A glutamate projects from a helix of the target, offering a negative charge and hydrogen-bond acceptors beside a nonpolar patch of leucine, isoleucine and proline. This site belongs to a formyl transferase C-terminal domain-containing protein from a Candidatus Bathyarchaeota archaeon, and the binder is a 115-residue nanobody (VHH).

Target sequence: MAALAEAVDLIEQGIALRIPQDEAQATYEPLFTESDAVIDWSLPATKIFDLIRGSNPRPGASTSFRGEQLKIFDSELVVENSSGTHGQVIDINEESFTTAAREEAIRVRRVQHGTSPKITAKEFIQLVGLEKGDHLK

Starting binder: QVQLQESGGGLVQAGGSLRLSCAVSGITISFYNMYWYRQAPGKQRELVAIIFIDGATLYADSAKGRFTISRDNTKNTVYLQMDNLKPEDTAVYYCNARDDYDDYWGQGTQVTVSS

Structure prediction before any mutation:
């Protein structure tokens, strides 16, 4: 019990004075930034899959669709080789859409369209009328 | 038991307005994202609008600028205000509440827009 009380007391007394915002000259590399999380569909699907998982929940791995930002949060790696061009939507089913990467593909299940709350891929497909042959960039 | 009851449909001339209501019992709508769908004869059912738990909204391109989804949590009711109606808006409109486990639908209300 004493150790817990001491930890709480230190926090209240502003042990944070030793924390990074003592800013006379300290600079920090940003954590993971928006630019770090931009999807490059010419990479192998495994790299894109790792980026999507590493960017969830913040900042979210980003691409674009018809000129608007689209972030991808939930995905699966599709191990079958794809024949589509990079970023092309090659399959759509009721619950997901699949986008070609360099060698394999990414199945997408949850996204953020622009600045809205997250929606399922099903909702996104229905909302924008997504079709096979559409491109994410 | 959960019941979603749509009302407010009917016949209206192009350019007119209608307000649809979805009265809900058996669940509390403030804990759900709520949806309006529509289905024209011979066509697939399509999503029209979403209102999220936090009050944010999303619209299909066909509805943007003309339709407004809203809700009144004290009446446990969701609304769709439809302005500047067009003949292509003719459909049965359905209210829907859904989560990971349940998918509740109303029976629909007919909207007919004449030229």
């Amino acid at each position: 019990m004493a150790a817990l009380a001491e930890a709480v007391d230190l926090i209240e007394q502003g042990i944070a004075l030793r924390i990074p915002q003592d800013e006379a000259q300290a600079t920090y590399e940003p954590l993971f930034t928006e630019s770090d999380a931009v999807i490059d569909w010419s990479l192998p699907a495994t790299k894109i899959f790792d980026l999507i998982r590493g960017s969830n929940p913040r900042p979210g791995a980003s691409t674009s669709f018809r000129g608007e930002q689209l972030k991808i949060f939930d995905s699966e790696l599709v191990v079958e080789n794809s024949s589509g061009t990079h970023g092309q939507v090659i399959d759509i089913n009721e619950e997901s859409f699949t986008t070609a990467a360099r060698e394999e593909a990414i199945r997408v299940r949850r996204v953020q369209h622009g600045t809205s709350p997250k929606i399922t891929a099903k909702e996104f497909i229905q909302l924008v009328g997504l079709e096979k042959g559409d491109h994410l960039k | 038991q959960v019941q979603l009851q749509e009302s407010g449909g009917g016949l209206v001339q192009a350019g007119g307005s209608l307000r649809l209501s979805c009265a809900v019992s058996g669940i509390t709508i403030s804990f759900y994202n709520m949806y309006w769908y529509r289905q024209a004869p011979g066509k697939q059912r399509e999503l029209v609008a979403i209102i999220f738990i936090d009050g944010a909204t999303l619209y299909a391109d066909s509805a943007k600028g003309r339709f407004t989804i809203s809700r009144d949590n004290t009446k446990n009711t969701v609304y769709l205000q439809m302005d500047n109606l067009k003949p292509e808006d003719t459909a049965v409109y359905y209210c829907n509440a859904r989560d990971d486990y349940d998918d509740y639908w109303g029976q629909g209300t007919q909207v007919t827009v004449s030229s």

Numbering runs sequentially along each chain, with no antibody scheme. All structures and binding effects described here are computed predictions rather than measurements.

The glutamate is the target's Glu123, which shares its helical surroundings with Gln126, Leu127 and Val128. A nearby loop carries Ser116, Pro117 and Ile119, and His113 lies on a strand. The nanobody meets this surface with its three variable loops, CDR1 to CDR3, and part of its framework. Each mutant is compared with the parent sequence, meaning the best binder so far.

## Mutant 1: positions 35 and 58

This mutant combines p.Tyr35Trp and p.Leu58Tyr. Tyr35, in CDR1, rests against the target's Glu123 and hydrogen-bonds to it, while Leu58, in CDR2, lies against the target's Ser116, Ile119 and Leu127. If both mutations were made, predicted binding would be compromised. No reliable complex emerges. The larger rings may crowd the interface, though neither can be blamed individually.

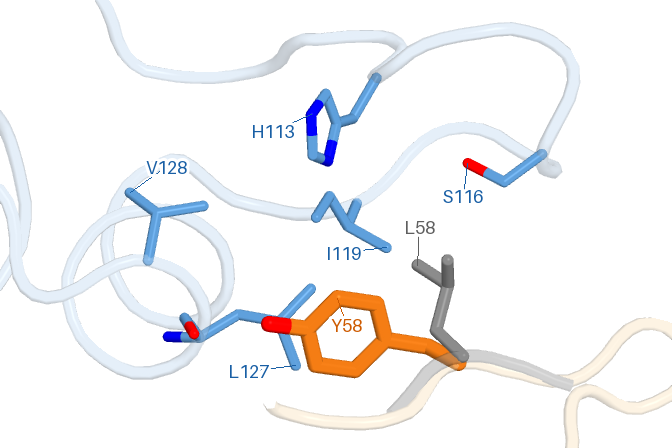
p.Leu58Tyr is overlaid on the parent's pose near the target's Ser116, Ile119 and Leu127, with the old side chain gray, the new one orange and target residues blue. Dashes in these pictures mark polar contacts in a single prediction; only those that persist from model to model count as bonds in the text.

## Mutant 2: position 35

Here p.Tyr35Asn alone replaces the ring that touches and hydrogen-bonds to the target's Glu123. The binder ends up binding worse in the prediction, and cannot be placed with confidence. Asparagine can donate hydrogen bonds, but probably lacks tyrosine's reach and broad contact surface.

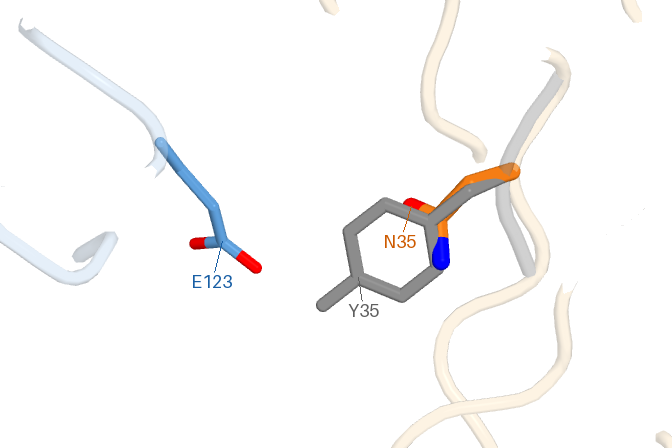
p.Tyr35Asn is overlaid on the parent's pose beside the target's Glu123.

## Mutant 3: position 98

Arg98, in CDR3, forms a salt bridge with the target's Glu123. If the binder takes on p.Arg98Gln, its engagement is predicted to be impaired. The modelled arrangement becomes uncertain. Glutamine is polar but neutral, so the cost may come from removing a positive charge near the glutamate.

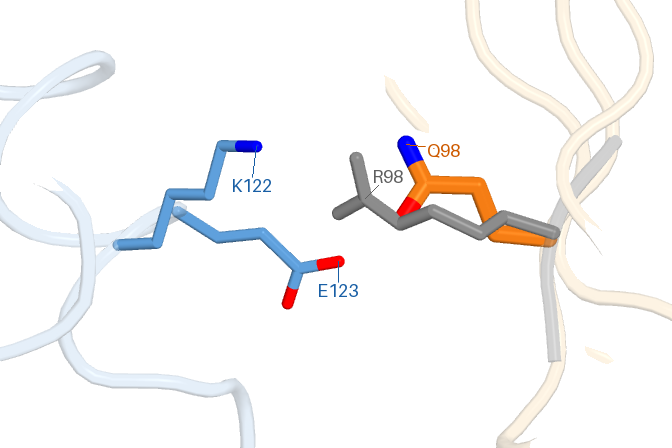
p.Arg98Gln is overlaid on the parent's pose near the target's Lys122 and Glu123.

## Mutant 4: position 98

The mutation p.Arg98Pro replaces the same salt-bridging arginine. If it were made, binding would be expected to suffer. No dependable binding geometry is found. Proline also removes the charge, and its rigid backbone may additionally distort the base of CDR3.

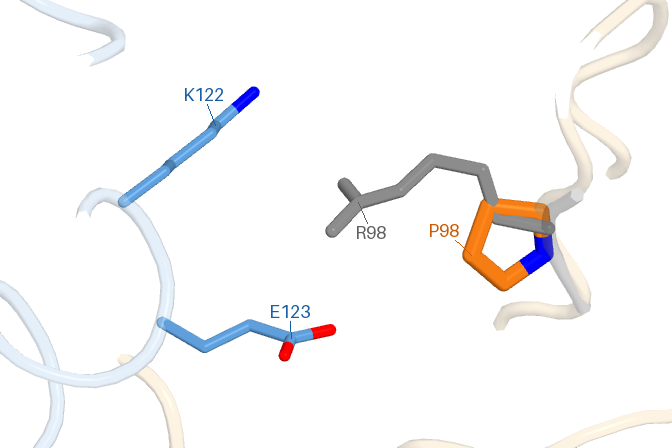
p.Arg98Pro is overlaid on the parent's pose near the target's Lys122 and Glu123.

## Mutant 5: positions 35 and 59

Next, p.Tyr35Ala accompanies p.Tyr59Lys. Tyr35 is the hydrogen-bond partner of the target's Glu123, whereas Tyr59, in CDR2, only grazes the target's Leu127. With this pair, the binder ends up with weaker predicted binding and no well-defined placement. Losing the ring and hydroxyl at 35 is a plausible cause, but the lysine may contribute.

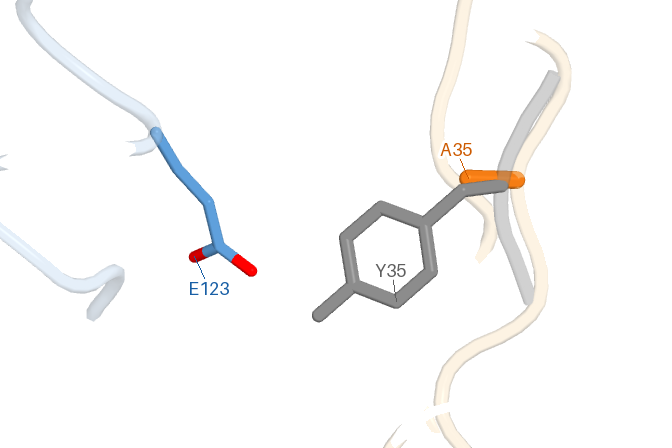
p.Tyr35Ala is overlaid on the parent's pose beside the target's Glu123.

## Mutant 6: position 50

Ile50, in CDR2, makes only slight contact with the target's Ile119. If the binder takes on p.Ile50Leu, its modelled engagement is impaired. The complex is no longer reliably predicted, which so small a contact does not explain. Perhaps isoleucine's branching near the backbone helps to position neighbouring binder residues.

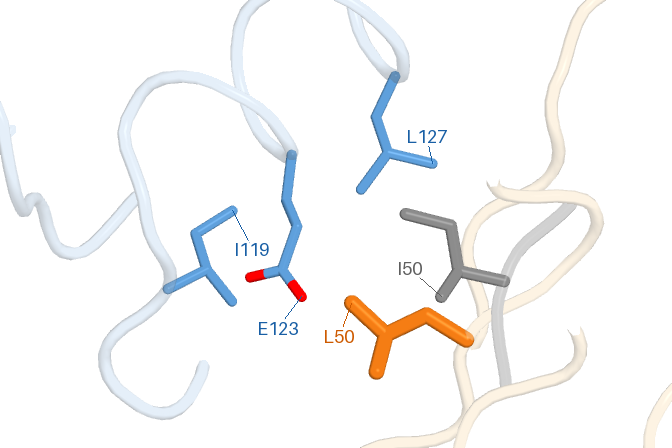
p.Ile50Leu is shown with the target's Ile119, Glu123 and Leu127.

## Mutant 7: positions 59 and 98

This mutant pairs p.Tyr59Asn with p.Arg98Lys, changing the tyrosine that grazes the target's Leu127 and the arginine that bridges to its Glu123. If both were made, predicted binding would improve, so both enter the parent sequence.

Asn59 still only brushes Leu127, and Lys98 holds no lasting contact with the target. The binder's Tyr37 also loses a hydrogen bond to the target's Gln126. However, the binder's framework residue Asp61 gains a backbone-to-backbone hydrogen bond with the target's Leu127 and settles against its Val128. These gains may outweigh the losses, although neither mutation can claim them alone. The salt bridge appears dispensable here, while lysine's retained positive charge may still help.

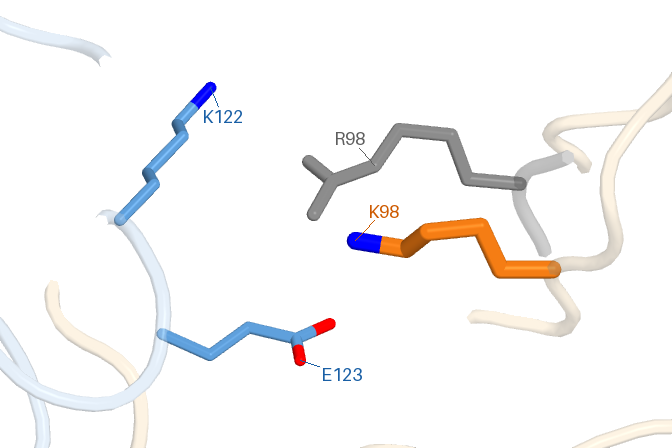
p.Arg98Lys is shown near the target's Lys122 and Glu123.

## Mutant 8: position 58

The binder's Leu58 nestles among the target's Ser116, Ile119 and Leu127. As for p.Leu58Glu, the binder ends up binding far worse in the prediction. No credible complex is obtained. A carboxylate is costly to strip of water, and may sit poorly beside two nonpolar side chains in this sequence background.

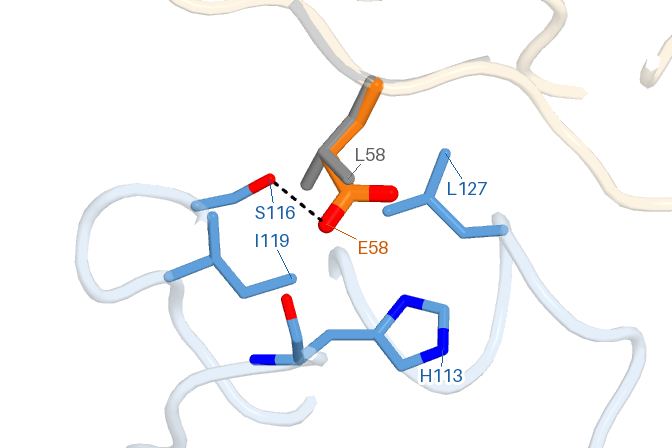
p.Leu58Glu is shown with the target's His113, Ser116, Ile119 and Leu127.

## Mutant 9: position 56

Ala56, in CDR2, lies against the target's Pro117. If the binder takes on p.Ala56Ser, its engagement is predicted to be enhanced, and the mutation joins the parent sequence. Ser56 has only marginal contact with Pro117, so the contacts do not account for the gain. A small polar side chain may simply suit this edge of the interface.

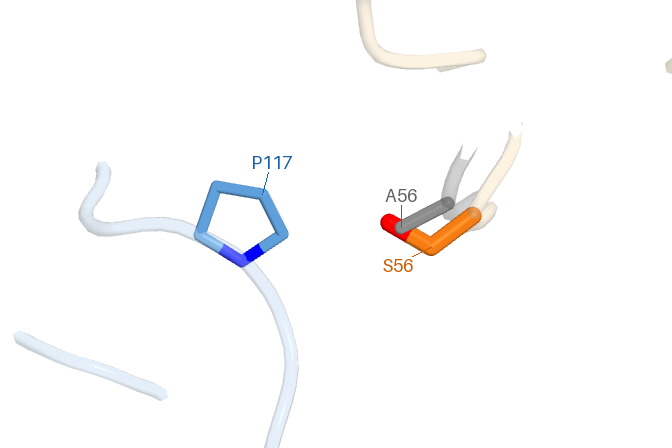
p.Ala56Ser is shown beside the target's Pro117.

## Mutant 10: positions 58 and 101

Now p.Leu58Glu comes with p.Tyr101Asp. Leu58 touches the target's Ser116, Ile119 and Leu127, while Tyr101, in CDR3, has no consistent partner on the target. If both mutations were made, predicted binding would be essentially untouched, so the parent sequence stands.

Glu58 hydrogen-bonds to the target's His113 and Ser116, keeps contact with Ser116 and Leu127, and gives up Ile119. Asp101 stays out of contact, and the binder's Asp61 leaves the target's Val128. The new polar bonds may roughly offset the lost packing.

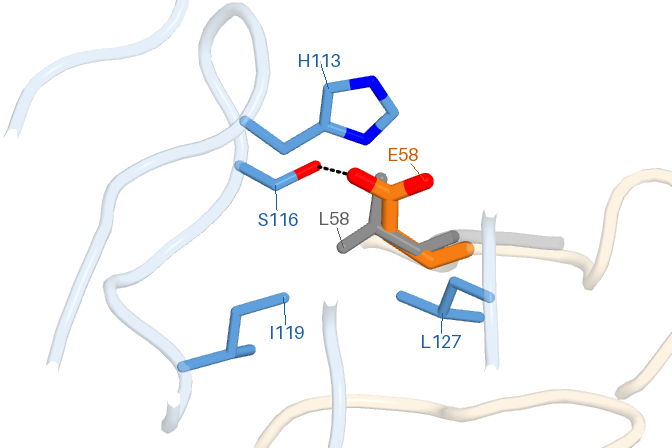
p.Leu58Glu is drawn among the target's His113, Ser116, Ile119 and Leu127.

## Mutant 11: positions 35, 56 and 58

This mutant carries p.Tyr35Pro, p.Ser56Gly and p.Leu58Glu. On the target, Tyr35 bonds to Glu123, Ser56 skims Pro117, and Leu58 meets Ser116, Ile119 and Leu127. With all three, the binder ends up with much weaker predicted binding and no trustworthy placement. Proline cannot replace tyrosine's hydrogen bond and glycine may loosen CDR2, but the three effects cannot be separated.

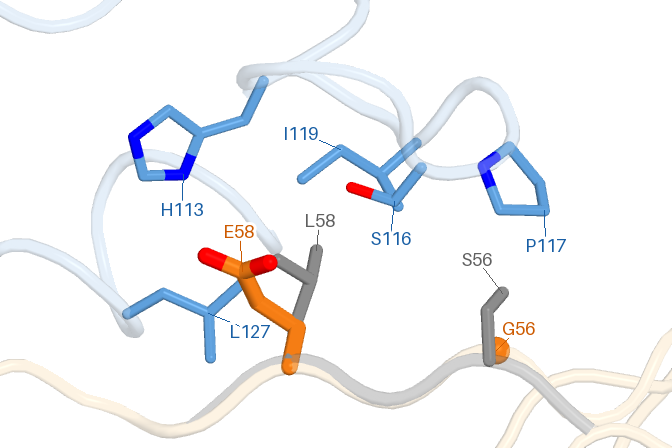
p.Leu58Glu and p.Ser56Gly are overlaid on the parent's pose near the target's His113, Ser116, Pro117, Ile119 and Leu127.

## Mutant 12: position 58

Here p.Leu58Glu appears alone in the Ser56-bearing parent sequence, replacing the leucine that touches the target's Ser116, Ile119 and Leu127. If the binder takes it on, its engagement is expected to be severely impaired.

Glu58 makes the same contacts as in mutant 10, including both hydrogen bonds, but the binder shifts on the target. Attractive local bonds therefore do not guarantee a better complex. Since mutant 10 differs only by Asp101, that residue seems to make Glu58 tolerable, presumably indirectly.

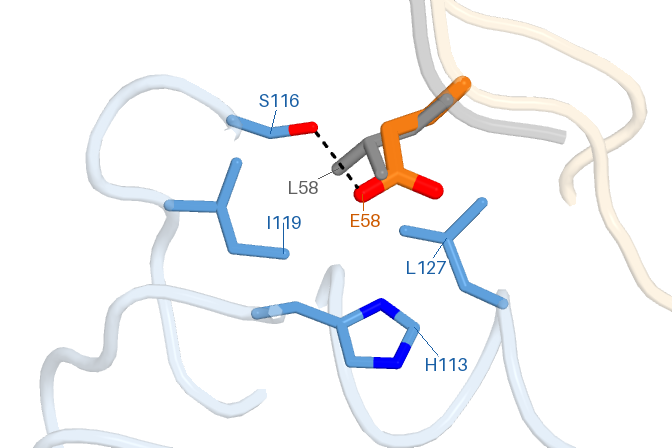
p.Leu58Glu appears beside the target's His113, Ser116, Ile119 and Leu127.

## Mutant 13: position 52

Phe52, in CDR2, leans on Pro117 and Ile119 of the target's loop. If p.Phe52Tyr were made, predicted binding would be badly compromised. The binder has no convincing position on the target. Tyrosine adds only a hydroxyl, which suggests that this nonpolar contact has little tolerance for a polar group or extra length.

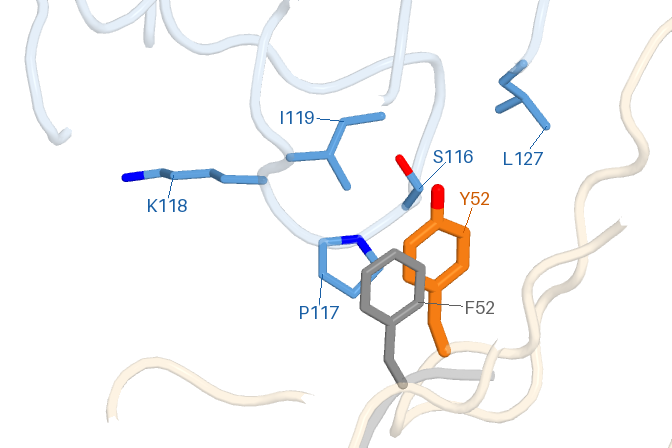
p.Phe52Tyr is shown with the target's Ser116, Pro117, Lys118, Ile119 and Leu127.

## Mutant 14: positions 52 and 58

This mutant joins p.Phe52Tyr to p.Leu58Asn. Both original residues touch the target's Ile119, with Phe52 also reaching Pro117 and Leu58 reaching Ser116 and Leu127. With this pair, the binder ends up binding far worse in the model, and its placement is unresolved. Tyr52 alone carries a large penalty, so we learn only that Asn58 does not rescue it.

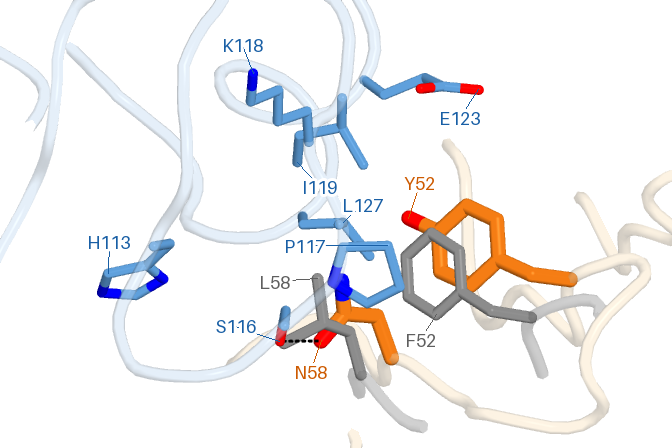
p.Phe52Tyr and p.Leu58Asn are shown with target residues including Pro117, Ile119 and Leu127.

## Mutant 15: position 99

Asp99, in CDR3, makes no persistent contact with the target. If the binder takes on p.Asp99Thr, its engagement is predicted to be preserved. Thr99 likewise stays clear, which probably explains why losing the charge matters little. The parent sequence keeps Asp99.

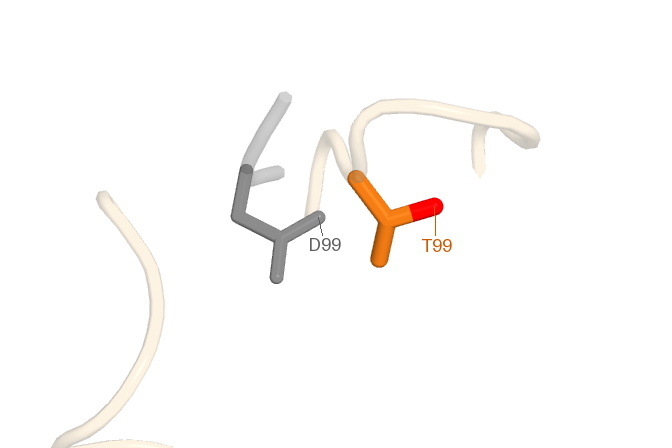
p.Asp99Thr is shown, with no target residue near enough to draw.

## Mutant 16: positions 31, 58 and 101

This mutant combines p.Phe31Thr, p.Leu58Glu and p.Tyr101Asp. Neither Phe31, in CDR1, nor Tyr101 regularly touches the target, while Leu58 meets its Ser116, Ile119 and Leu127. If all three were made, predicted binding would improve, and they pass together into the parent sequence.

Glu58 again hydrogen-bonds to the target's His113 and Ser116 and lies against Ser116 and Leu127. Thr31 and Asp101 remain out of contact, and a salt bridge between the binder's Lys64 and the target's Glu68 disappears. Only Thr31 distinguishes this sequence from mutant 10, so it seems to tip the balance in this background. The contacts do not reveal how.

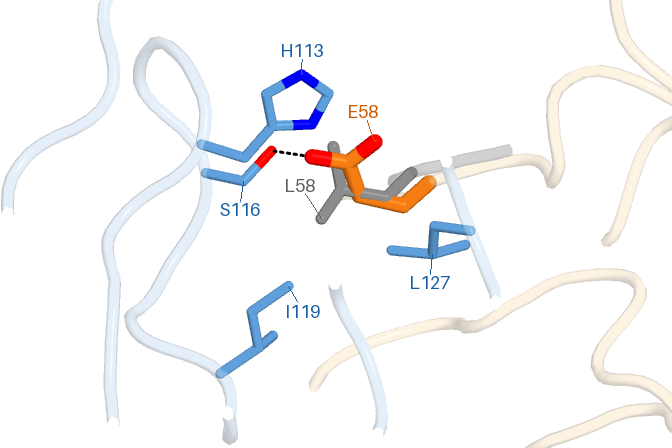
p.Leu58Glu is shown next to the target's His113, Ser116, Ile119 and Leu127.

## Mutant 17: position 52

The binder's Phe52 still covers the target's Pro117 and Ile119. As for p.Phe52Gln, the binder ends up with far weaker predicted binding. No firm complex is modelled. Glutamine is polar and lacks a ring, so this result, like that for tyrosine, suggests that the loop prefers a wholly nonpolar partner.

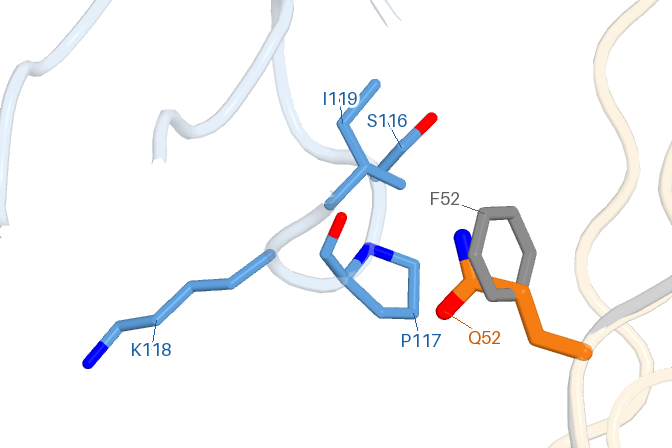
p.Phe52Gln is overlaid on the parent's pose near the target's Ser116, Pro117, Lys118 and Ile119.

## Mutant 18: position 35

Tyr35 retains its close contact and hydrogen bond with the target's Glu123. If the binder takes on p.Tyr35Thr, its engagement is predicted to be greatly impaired. Its position on the target becomes uncertain. Threonine keeps a hydroxyl, but probably holds it too near the backbone to reach the glutamate.

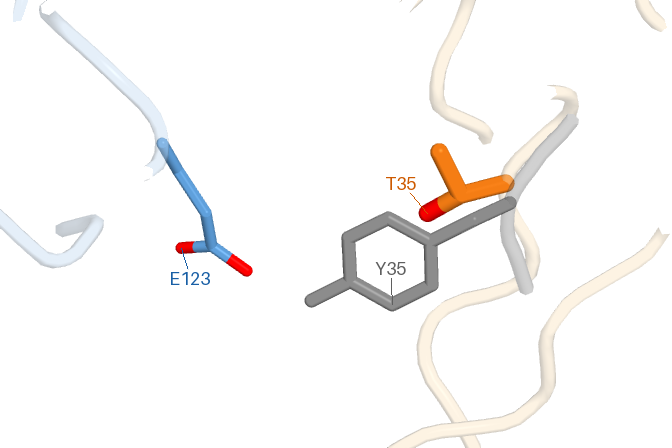
p.Tyr35Thr is overlaid on the parent's pose beside the target's Glu123.

## What the predictions favor

The best design is mutant 16, which carries p.Phe31Thr, p.Ala56Ser, p.Leu58Glu, p.Tyr59Asn, p.Arg98Lys and p.Tyr101Asp. It is predicted to bind far better than the starting nanobody, although confidence in its interface is only moderate.

Final binder: QVQLQESGGGLVQAGGSLRLSCAVSGITISTYNMYWYRQAPGKQRELVAIIFIDGSTENADSAKGRFTISRDNTKNTVYLQMDNLKPEDTAVYYCNAKDDDDDYWGQGTQVTVSS

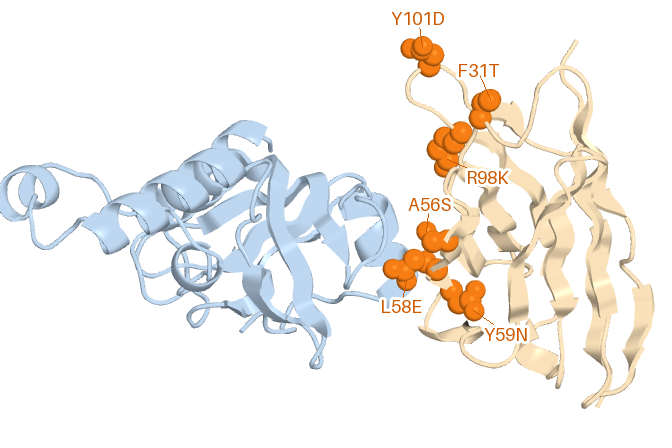
The whole final complex shows the target in pale blue, the binder in pale orange and side chains that differ from the start as orange spheres.

The predictions favor a binder that keeps two aromatic anchors. Tyrosine at 35 supplies a ring and a long-reaching hydrogen-bond donor for the target's Glu123, and phenylalanine at 52 supplies a nonpolar face for the target's Pro117 and Ile119.

The framework covers the target's helix, although none of its contacting residues is mutated here. The binder's Leu47 lies against Glu123, Gln126 and Leu127, and its Ala60 touches Leu127. Its Asp61 makes a backbone hydrogen bond to Leu127 and a salt bridge with the target's Arg66.

Position 58 depends on context. Leucine suits the nonpolar patch, while glutamate reaches the target's His113 and Ser116 but comes out ahead only alongside the binder's Thr31 and Asp101. The models also favor serine at 56, and Asn59 paired with Lys98.

The changes to avoid, on these predictions, are shortening Tyr35, adding polarity at 52, replacing Ile50 with leucine, putting glutamine or proline at 98, and introducing Glu58 on its own.